# Computational notebook: a nanobody against a PIN-like protein

The target is a DUF5615 family PIN-like protein from an Acidobacteriaceae bacterium, and the sequence here may be one domain of it. The binder is a nanobody, a single antibody domain that reads its target mainly through three loops, CDR1 to CDR3. Both chains are numbered sequentially, so nanobody positions do not follow an antibody scheme.

Target sequence: MKLLFDANLSPRLVDKLLDLFPDSIHLFDLPLPRKAPDQVIWSYAKHNGYSIITTDGDDYPPLTRRYGPPPQVILLESWRYPTKLALELIRANAILIAEFSATSGGLLILRA

Starting nanobody sequence: EVQLVESGGGLVQAGGSLRLSCVASGITFGNNLVAWYRQPPGNERDWVATILGDDTNYADSVKGRFTVSRDNAKNTLYLQMNSLEPEDTATYYCWDLVHNIWGQGTLVTVSS

A model of the two together, with the target as the first chain:
């Protein structure tokens, strides 16, 4: 499973999670025109086999709800996570994320 | 040969209207994400409008003045530009996300 980390999450999460999610990417490193809107990012994830991880319930979850997965979306339920807390939450739920990736579900919500 | 070809650009007075077209050959737009971008003189390429399935979205600077549409029978993307302002002066590009291809661009010049 490879993750696409939304802008509100630190790019450092990609490197800090290499052991669990080695092919992941951050939004800032996508080969896309700059300032791409949410629909572009979502469509990129769909066609390139990423699952989106975000802290904002209003950006990607509604798109997956409307059009269906792929891409699946993982929502860290908080307006803002410090990087250390986001890392801990993702690591603590790595098995749940892996199980979710095998389902036809569109949205996984993780709570601290 | 896979191509996107824009047309319809030109010189227009402020307050005027233009309709741009982007014809695809060698690929089919379908319901996939297709977008209009523009590059003002001496500036970076900026997002203008996106169509994904039936959903249209616009940059704030053009909302209410520009309308994107798609005619799949003609494999053509359109951009209707109304109430043009000098700040809309740019080369306008059609972009297909799935195949990551751009058109050659069409120049729009809005004079005061």

The site combines helix residues Gln39, Val40, Trp42, Ser43, Tyr44, Lys46, His47, Arg66 and Tyr67 with loop residues Leu32, Pro33, Arg34 and Pro37. It offers greasy surface around Leu32 and Val40, and positive charge at Arg34, Lys46 and Arg66.

In the starting model, the nanobody's Leu33 (CDR1) and Leu97 (CDR3) lie against the helix around target Val40 and Ser43. Asp55 (CDR2) forms a salt bridge with target Arg66 and a hydrogen bond to Tyr67. Framework residues Tyr37, Trp47 and Trp102 touch the target's prolines.

All structures and outcomes here are computed by a structure prediction model; none has been tested by experiment. The baseline is the best design so far, and each variant is compared with it.

## Alanine in place of Asp55, phenylalanine in place of Leu97

With these two replacements, the variant is expected to be a much weaker binder than the baseline, which stays as it was. Asp55 had paired with target Arg66 and Tyr67, while Leu97 sat against Val40, Ser43 and Tyr44. The model gives no reliable placement for the new side chains. Alanine has no charge to offer Arg66, which probably hurts, but the share owed to each replacement is unknown.

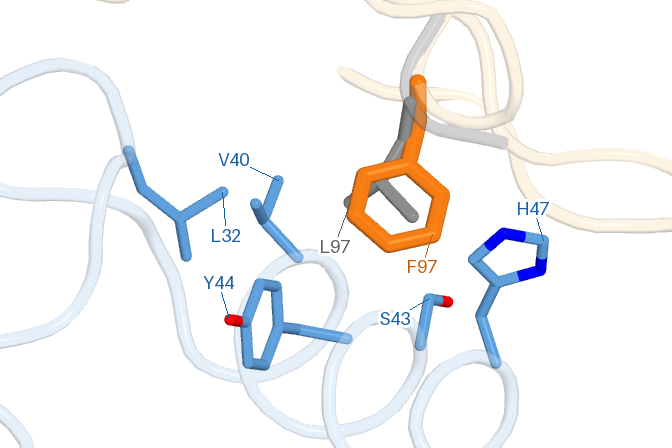
Phenylalanine (orange) in place of the nanobody's Leu97 (gray), with target residues Leu32, Val40, Ser43, Tyr44 and His47 in blue. In every panel, a dashed line is a polar contact in that particular model; a bond that most other predictions lack is treated as absent in the text.

## Glutamate in place of Leu33, arginine in place of Gly53

This pair is expected to make a weaker binder, so the baseline is kept. Leu33 had rested on target Gln39, Val40 and Ser43. Glu33 instead makes a salt bridge with Lys46 and hydrogen bonds to Ser43 and His47. Arg53 gains a hydrogen bond to the backbone of Tyr67, but brings positive charge close to Lys46. Elsewhere, Leu52 loses its backbone hydrogen bond to Tyr67. The new polar contacts may not repay the lost greasy contact and the added repulsion.

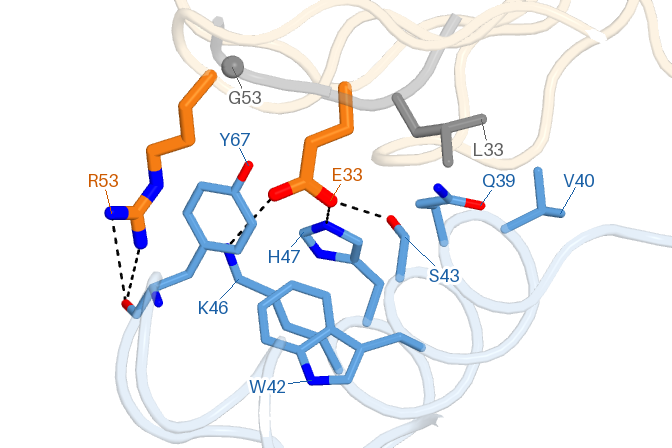
Glutamate in place of Leu33 and arginine in place of Gly53, near target residues including Val40, Ser43, Lys46, His47 and Tyr67.

## Glycine in place of Asn57, alanine in place of Val98

The variant carrying both replacements is expected to be a much stronger binder, and it becomes the new baseline. Asn57 had made a hydrogen bond to target Gln39; Gly57 has no steady contact. Ala98 still touches His47, as Val98 did, and Trp95 loses its contact with Pro33. On paper the interface has lost contacts, so they do not explain the gain, nor show which replacement brings it.

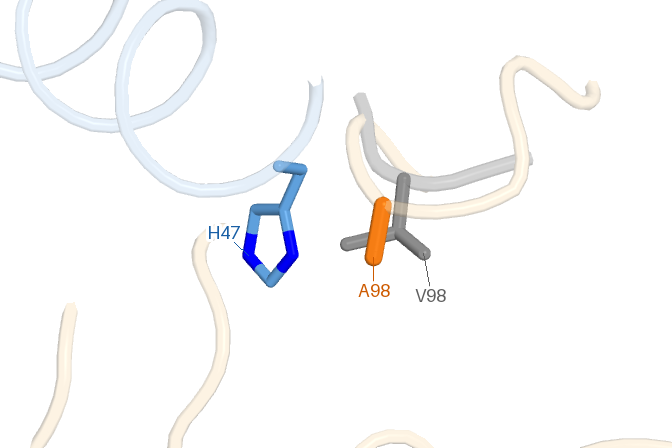
Alanine in place of the nanobody's Val98, beside target residue His47.

## Glutamate in place of Gly53, glutamate in place of Asp54

Side by side in CDR2, these two replacements are expected to leave binding about the same, and the baseline is retained. Gly53 and Asp54 had only grazed target Tyr67. Glu53 now lies against that ring, while Glu54 has no steady contact. The added contact at the edge of the site seems to be worth little.

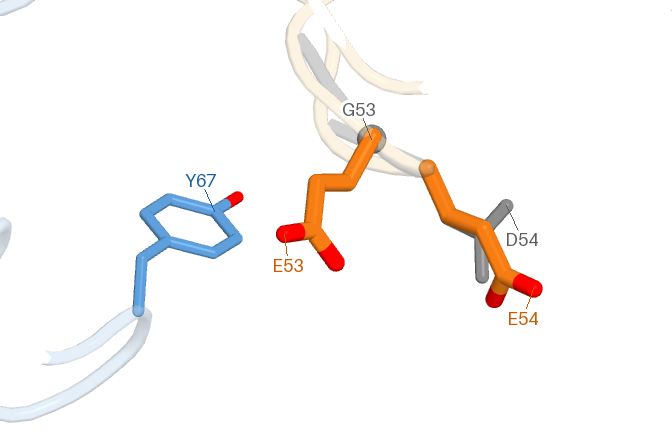
Glutamates in place of Gly53 and Asp54, near target residue Tyr67.

## Asparagine in place of Asp54, phenylalanine in place of Leu97

Much weaker binding is expected from this variant, and the baseline does not change. Asp54 had made only slight contact with target Tyr67, whereas Leu97 was in firm contact with Val40, Ser43 and Tyr44. Neither new side chain is placed with confidence. Phenylalanine is bulkier than leucine and may not suit the same space, though asparagine's part cannot be separated out.

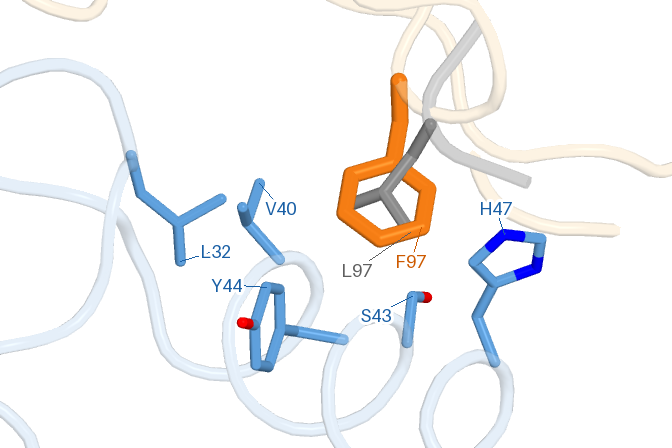
Phenylalanine in place of the nanobody's Leu97, with target residues Leu32, Val40, Ser43, Tyr44 and His47.

## Tyrosine in place of Leu33, proline in place of Asp54

Compared with the baseline, which is kept, this variant is expected to bind much more weakly. Leu33 had lain against target Gln39, Val40 and Ser43, and Asp54 had brushed Tyr67. The modelled pose is too uncertain to say what replaces those contacts. Tyrosine is larger and more polar than leucine, which may suit this surface less well, but proline could also contribute.

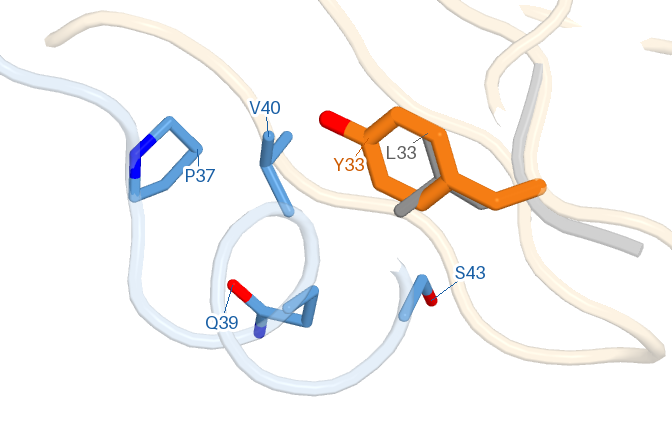
Tyrosine in place of Leu33, laid onto the earlier design's pose, with target residues Pro37, Gln39, Val40 and Ser43.

## Leucine in place of Val34, phenylalanine in place of Trp95

Together these replacements are expected to give a stronger binder, and the variant becomes the baseline. Position 34 has no steady target contact before or after. At position 95, tryptophan had touched target Leu32 and Val40; phenylalanine keeps only Leu32. The contacts do not account for the improvement. The smaller aromatic ring may simply fit better, but leucine at position 34 could also matter.

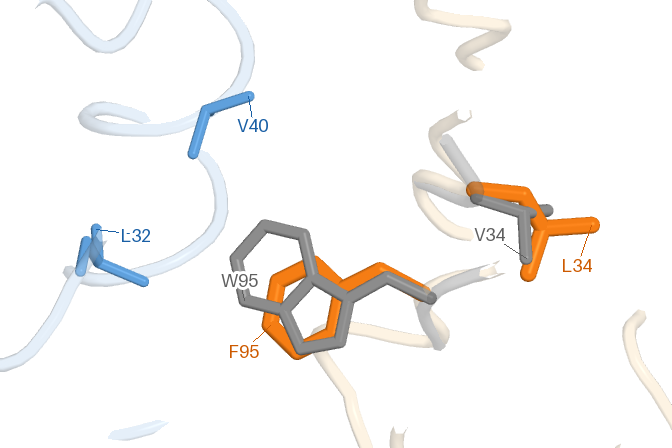
Phenylalanine in place of Trp95 and leucine in place of Val34, near target residues Leu32 and Val40.

## Arginine in place of Asp55, tyrosine in place of Leu97

A much weaker binder is the expected result here, and the baseline stands. Asp55 had held target Arg66 through a salt bridge and Tyr67 through a hydrogen bond. Leu97 had touched Val40, Ser43, Tyr44 and His47. No dependable pose emerges for the variant. Arginine puts positive charge where the target is already positive, a likely source of repulsion, although tyrosine changes a central contact at the same time.

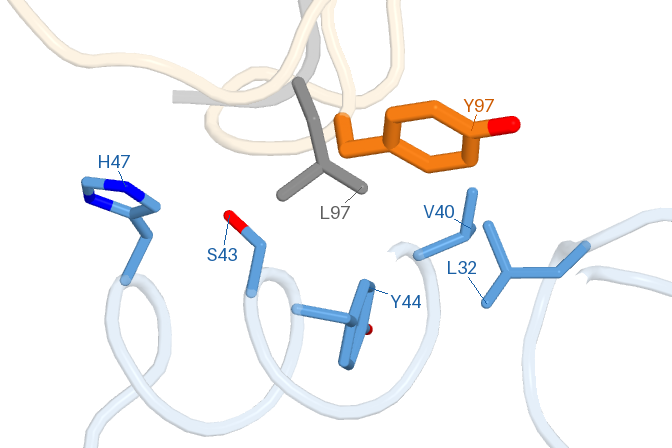
Tyrosine in place of the nanobody's Leu97, with target residues Leu32, Val40, Ser43, Tyr44 and His47.

## Leucine in place of Asp55, asparagine in place of Ala98

This variant, too, is compared with the baseline and expected to be a much weaker binder; neither replacement is carried forward. Asp55 had made its salt bridge with target Arg66 and hydrogen bond to Tyr67, and Ala98 had touched His47. The new contacts cannot be read reliably. Leucine is uncharged and cannot pair with Arg66, a probable loss, while the effect of asparagine remains unresolved.

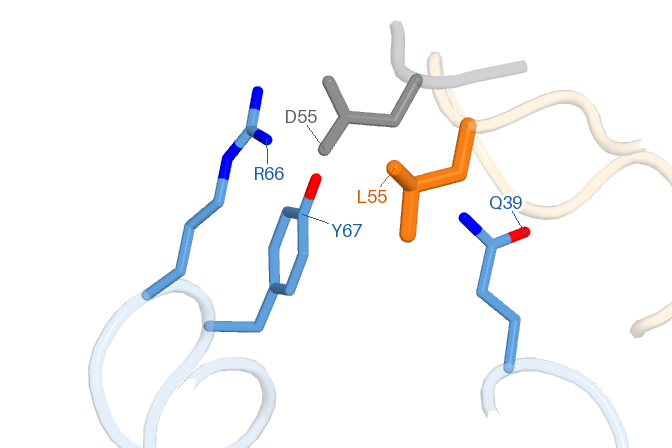
Leucine in place of the nanobody's Asp55, near target residues Gln39, Arg66 and Tyr67.

## Phenylalanine in place of Leu52, alanine in place of Leu97

Binding is expected to be much weaker with this pair, leaving the baseline unchanged. Leu52 had rested on target Gln39, Trp42 and Tyr67, with its backbone hydrogen-bonded to Tyr67. Leu97 had met Val40, Ser43, Tyr44 and His47. The model does not settle on a clear arrangement. Alanine is much smaller than leucine and probably fills less of the space by the helix, but bulkier Phe52 may also be at fault.

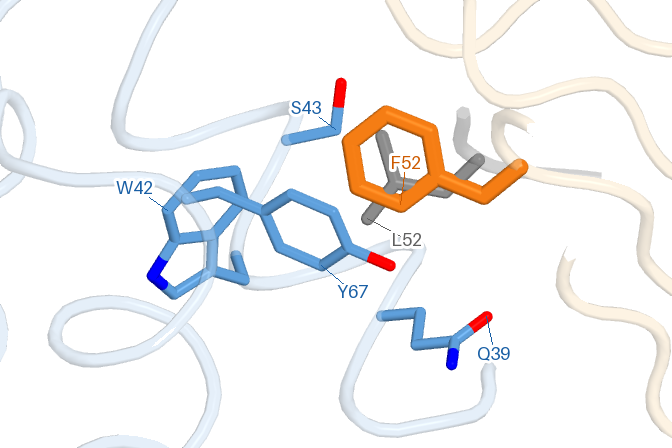
Phenylalanine in place of Leu52, with target residues Gln39, Trp42, Ser43 and Tyr67.

## Aspartate in place of Asn32, isoleucine in place of Ala98

The expected outcome is a much weaker binder than the baseline, which is kept. Asn32 had only skimmed target Lys46 and His47, and Ala98 had touched His47. Negative charge near Lys46 might have seemed favorable, but the pose is too unsure to show any pairing. Isoleucine's extra bulk at position 98 is one possible cause; the contacts do not decide the matter.

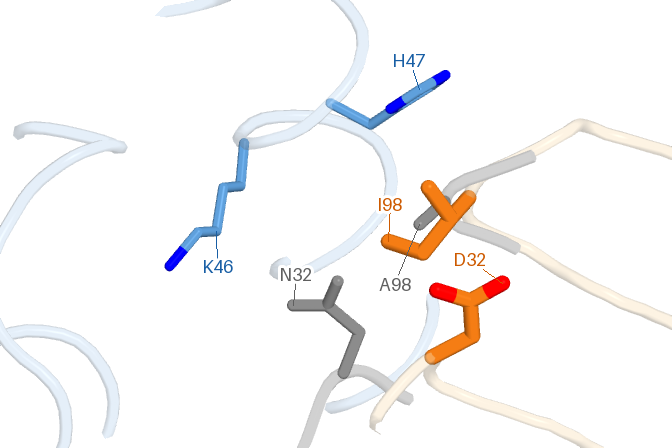
Isoleucine in place of Ala98 and aspartate in place of Asn32, near target residues Lys46 and His47.

## Tryptophan in place of Phe95, proline in place of Ala98

With both replacements made, the variant is expected to be a weaker binder, so the baseline holds. Trp95 keeps the contact with target Leu32 and adds Val40, while Pro98 still touches His47. Nothing in these contacts explains the decline. A larger contact surface evidently does not guarantee a better prediction.

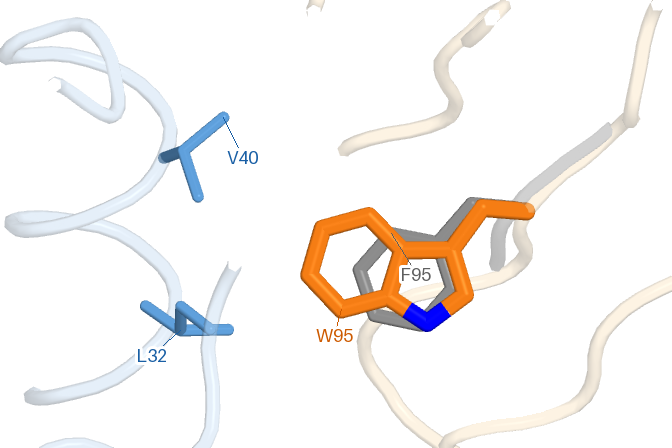
Tryptophan in place of the nanobody's Phe95, with target residues Leu32 and Val40.

## Methionine in place of Phe95, serine in place of Ala98

Here the variant is expected to be a much weaker binder than the baseline, which remains in place. Phe95 had lain against target Leu32, and Ala98 against His47. The new side chains have no trustworthy positions. Methionine lacks an aromatic ring, which may matter beside Leu32, but serine's contribution is not isolated.

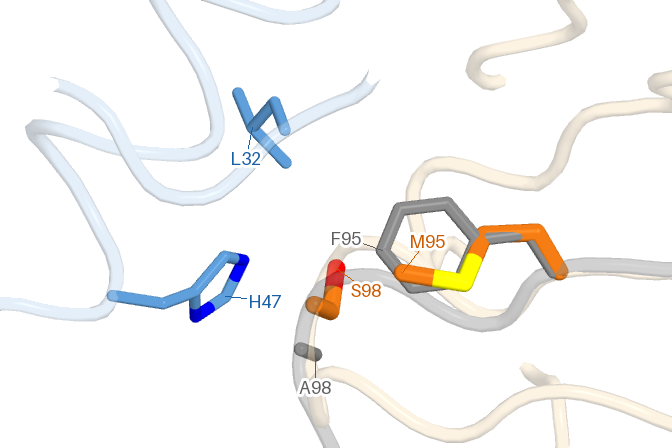
Serine in place of Ala98 and methionine in place of Phe95, laid onto the earlier design's pose, with target residues Leu32 and His47.

## Arginine in place of Asn32, glutamate in place of Leu33

These neighboring CDR1 replacements are expected to weaken binding greatly, and the baseline is unaltered. Asn32 had made marginal contact with target Lys46 and His47; Leu33 had sat on Gln39, Val40 and Ser43. No firm contacts can be assigned to the variant. Arg32 would bring positive charge toward Lys46, while Glu33 gives up a greasy side chain; either could contribute.

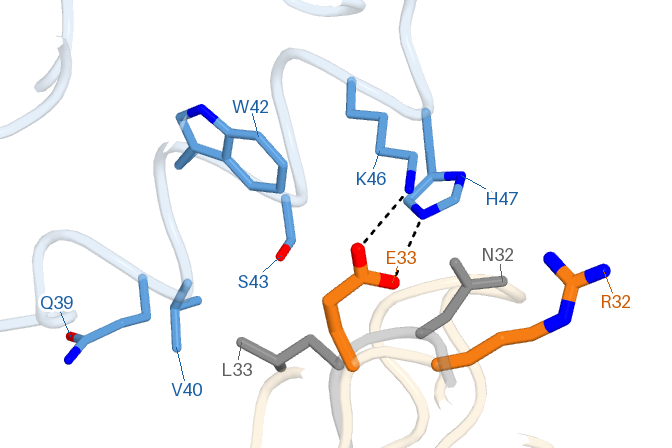
Glutamate in place of Leu33 and arginine in place of Asn32, near target residues including Val40, Ser43, Lys46 and His47.

## Isoleucine in place of Leu52, histidine in place of Leu97

Set against the baseline, which is retained, this variant is expected to be a much weaker binder. Leu52 had touched target Gln39, Trp42 and Tyr67, and Leu97 had touched Val40, Ser43, Tyr44 and His47. The prediction leaves both new side chains uncertain. Isoleucine is as greasy as leucine but differently branched, so shape may matter at position 52; histidine's greater polarity is an equally plausible cause.

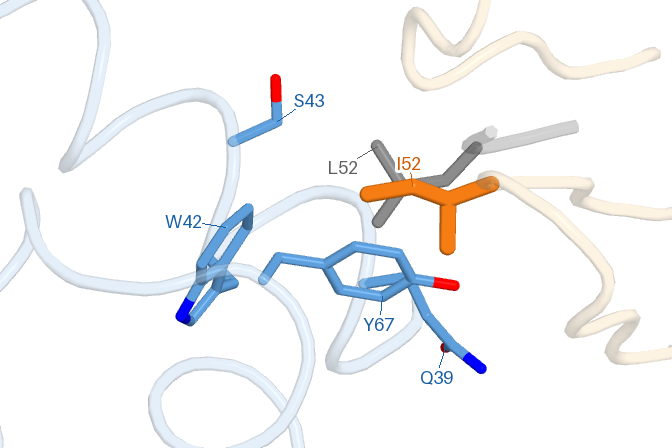
Isoleucine in place of Leu52, with target residues Gln39, Trp42, Ser43 and Tyr67.

## Glutamate in place of Asp55, serine in place of Leu97

This combination is expected to yield a much weaker binder, and the baseline is again kept. Asp55 had paired with target Arg66 and Tyr67, and Leu97 had lain against Val40, Ser43, Tyr44 and His47. The new contacts are not resolved. Glutamate keeps the negative charge, so loss of charge cannot be the reason here. Serine is small and polar, and probably replaces leucine's greasy contact poorly, though glutamate's extra length may also count.

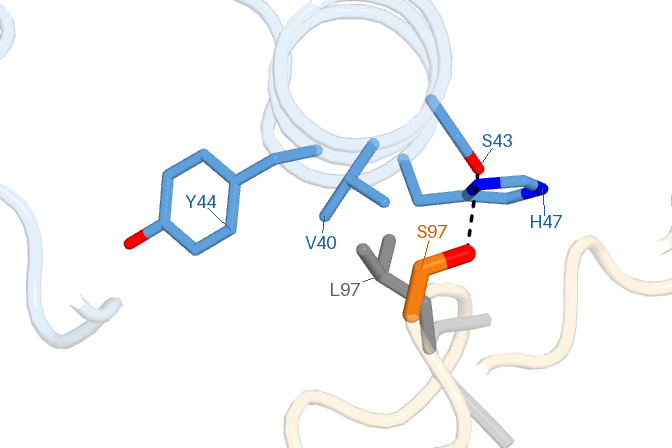
Serine in place of the nanobody's Leu97, with target residues Val40, Ser43, Tyr44 and His47.

## The final design

The best design carries Leu34, Gly57, Phe95 and Ala98, and is expected to be a much stronger binder than the starting nanobody. Its modelled interface is confident, and includes a hydrogen bond between the nanobody's Thr50 and target Gln39.

Final nanobody sequence: EVQLVESGGGLVQAGGSLRLSCVASGITFGNNLLAWYRQPPGNERDWVATILGDDTGYADSVKGRFTVSRDNAKNTLYLQMNSLEPEDTATYYCFDLAHNIWGQGTLVTVSS

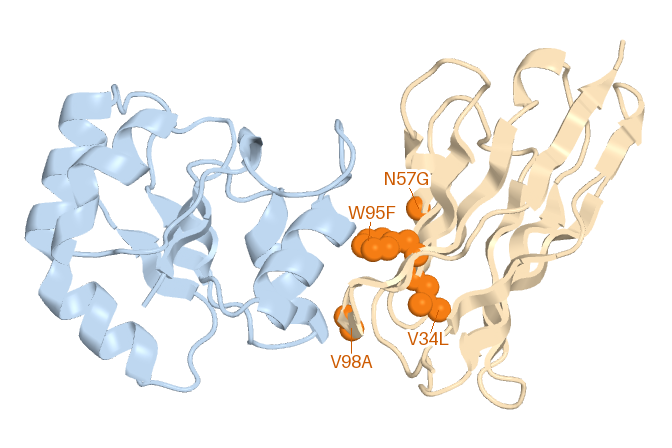
The whole final complex, with the target in pale blue, the nanobody in pale orange, and the side chains that differ from the start as orange spheres.

## What this target wants from a binder

The predictions favor a greasy core against the target's helix, with one well-placed acid at its edge. Leu97 appears central, reaching Val40, Ser43, Tyr44 and His47. Larger aromatic, smaller and more polar replacements all accompany much weaker predictions, though always alongside a second change. Leu33 and Leu52 also look worth keeping: glutamate or tyrosine at 33, and phenylalanine or isoleucine at 52, appear only in weaker variants, again in pairs.

At position 55, aspartate suits target Arg66 and Tyr67. Alanine, leucine, arginine and even glutamate accompany large predicted losses, so both charge and length may matter. Near Lys46 and Arg66, added positive charge is best avoided.

Position 95 seems to favor phenylalanine beside Leu32, and position 98 a small alanine beside His47, but the paired changes leave both lessons tentative. Gly57 belongs to the improved design without making a steady contact. Positions 53 and 54 tolerate glutamates together, with no predicted benefit. More contacts alone are a poor guide: the two predicted improvements both came with fewer listed contacts at the changed positions.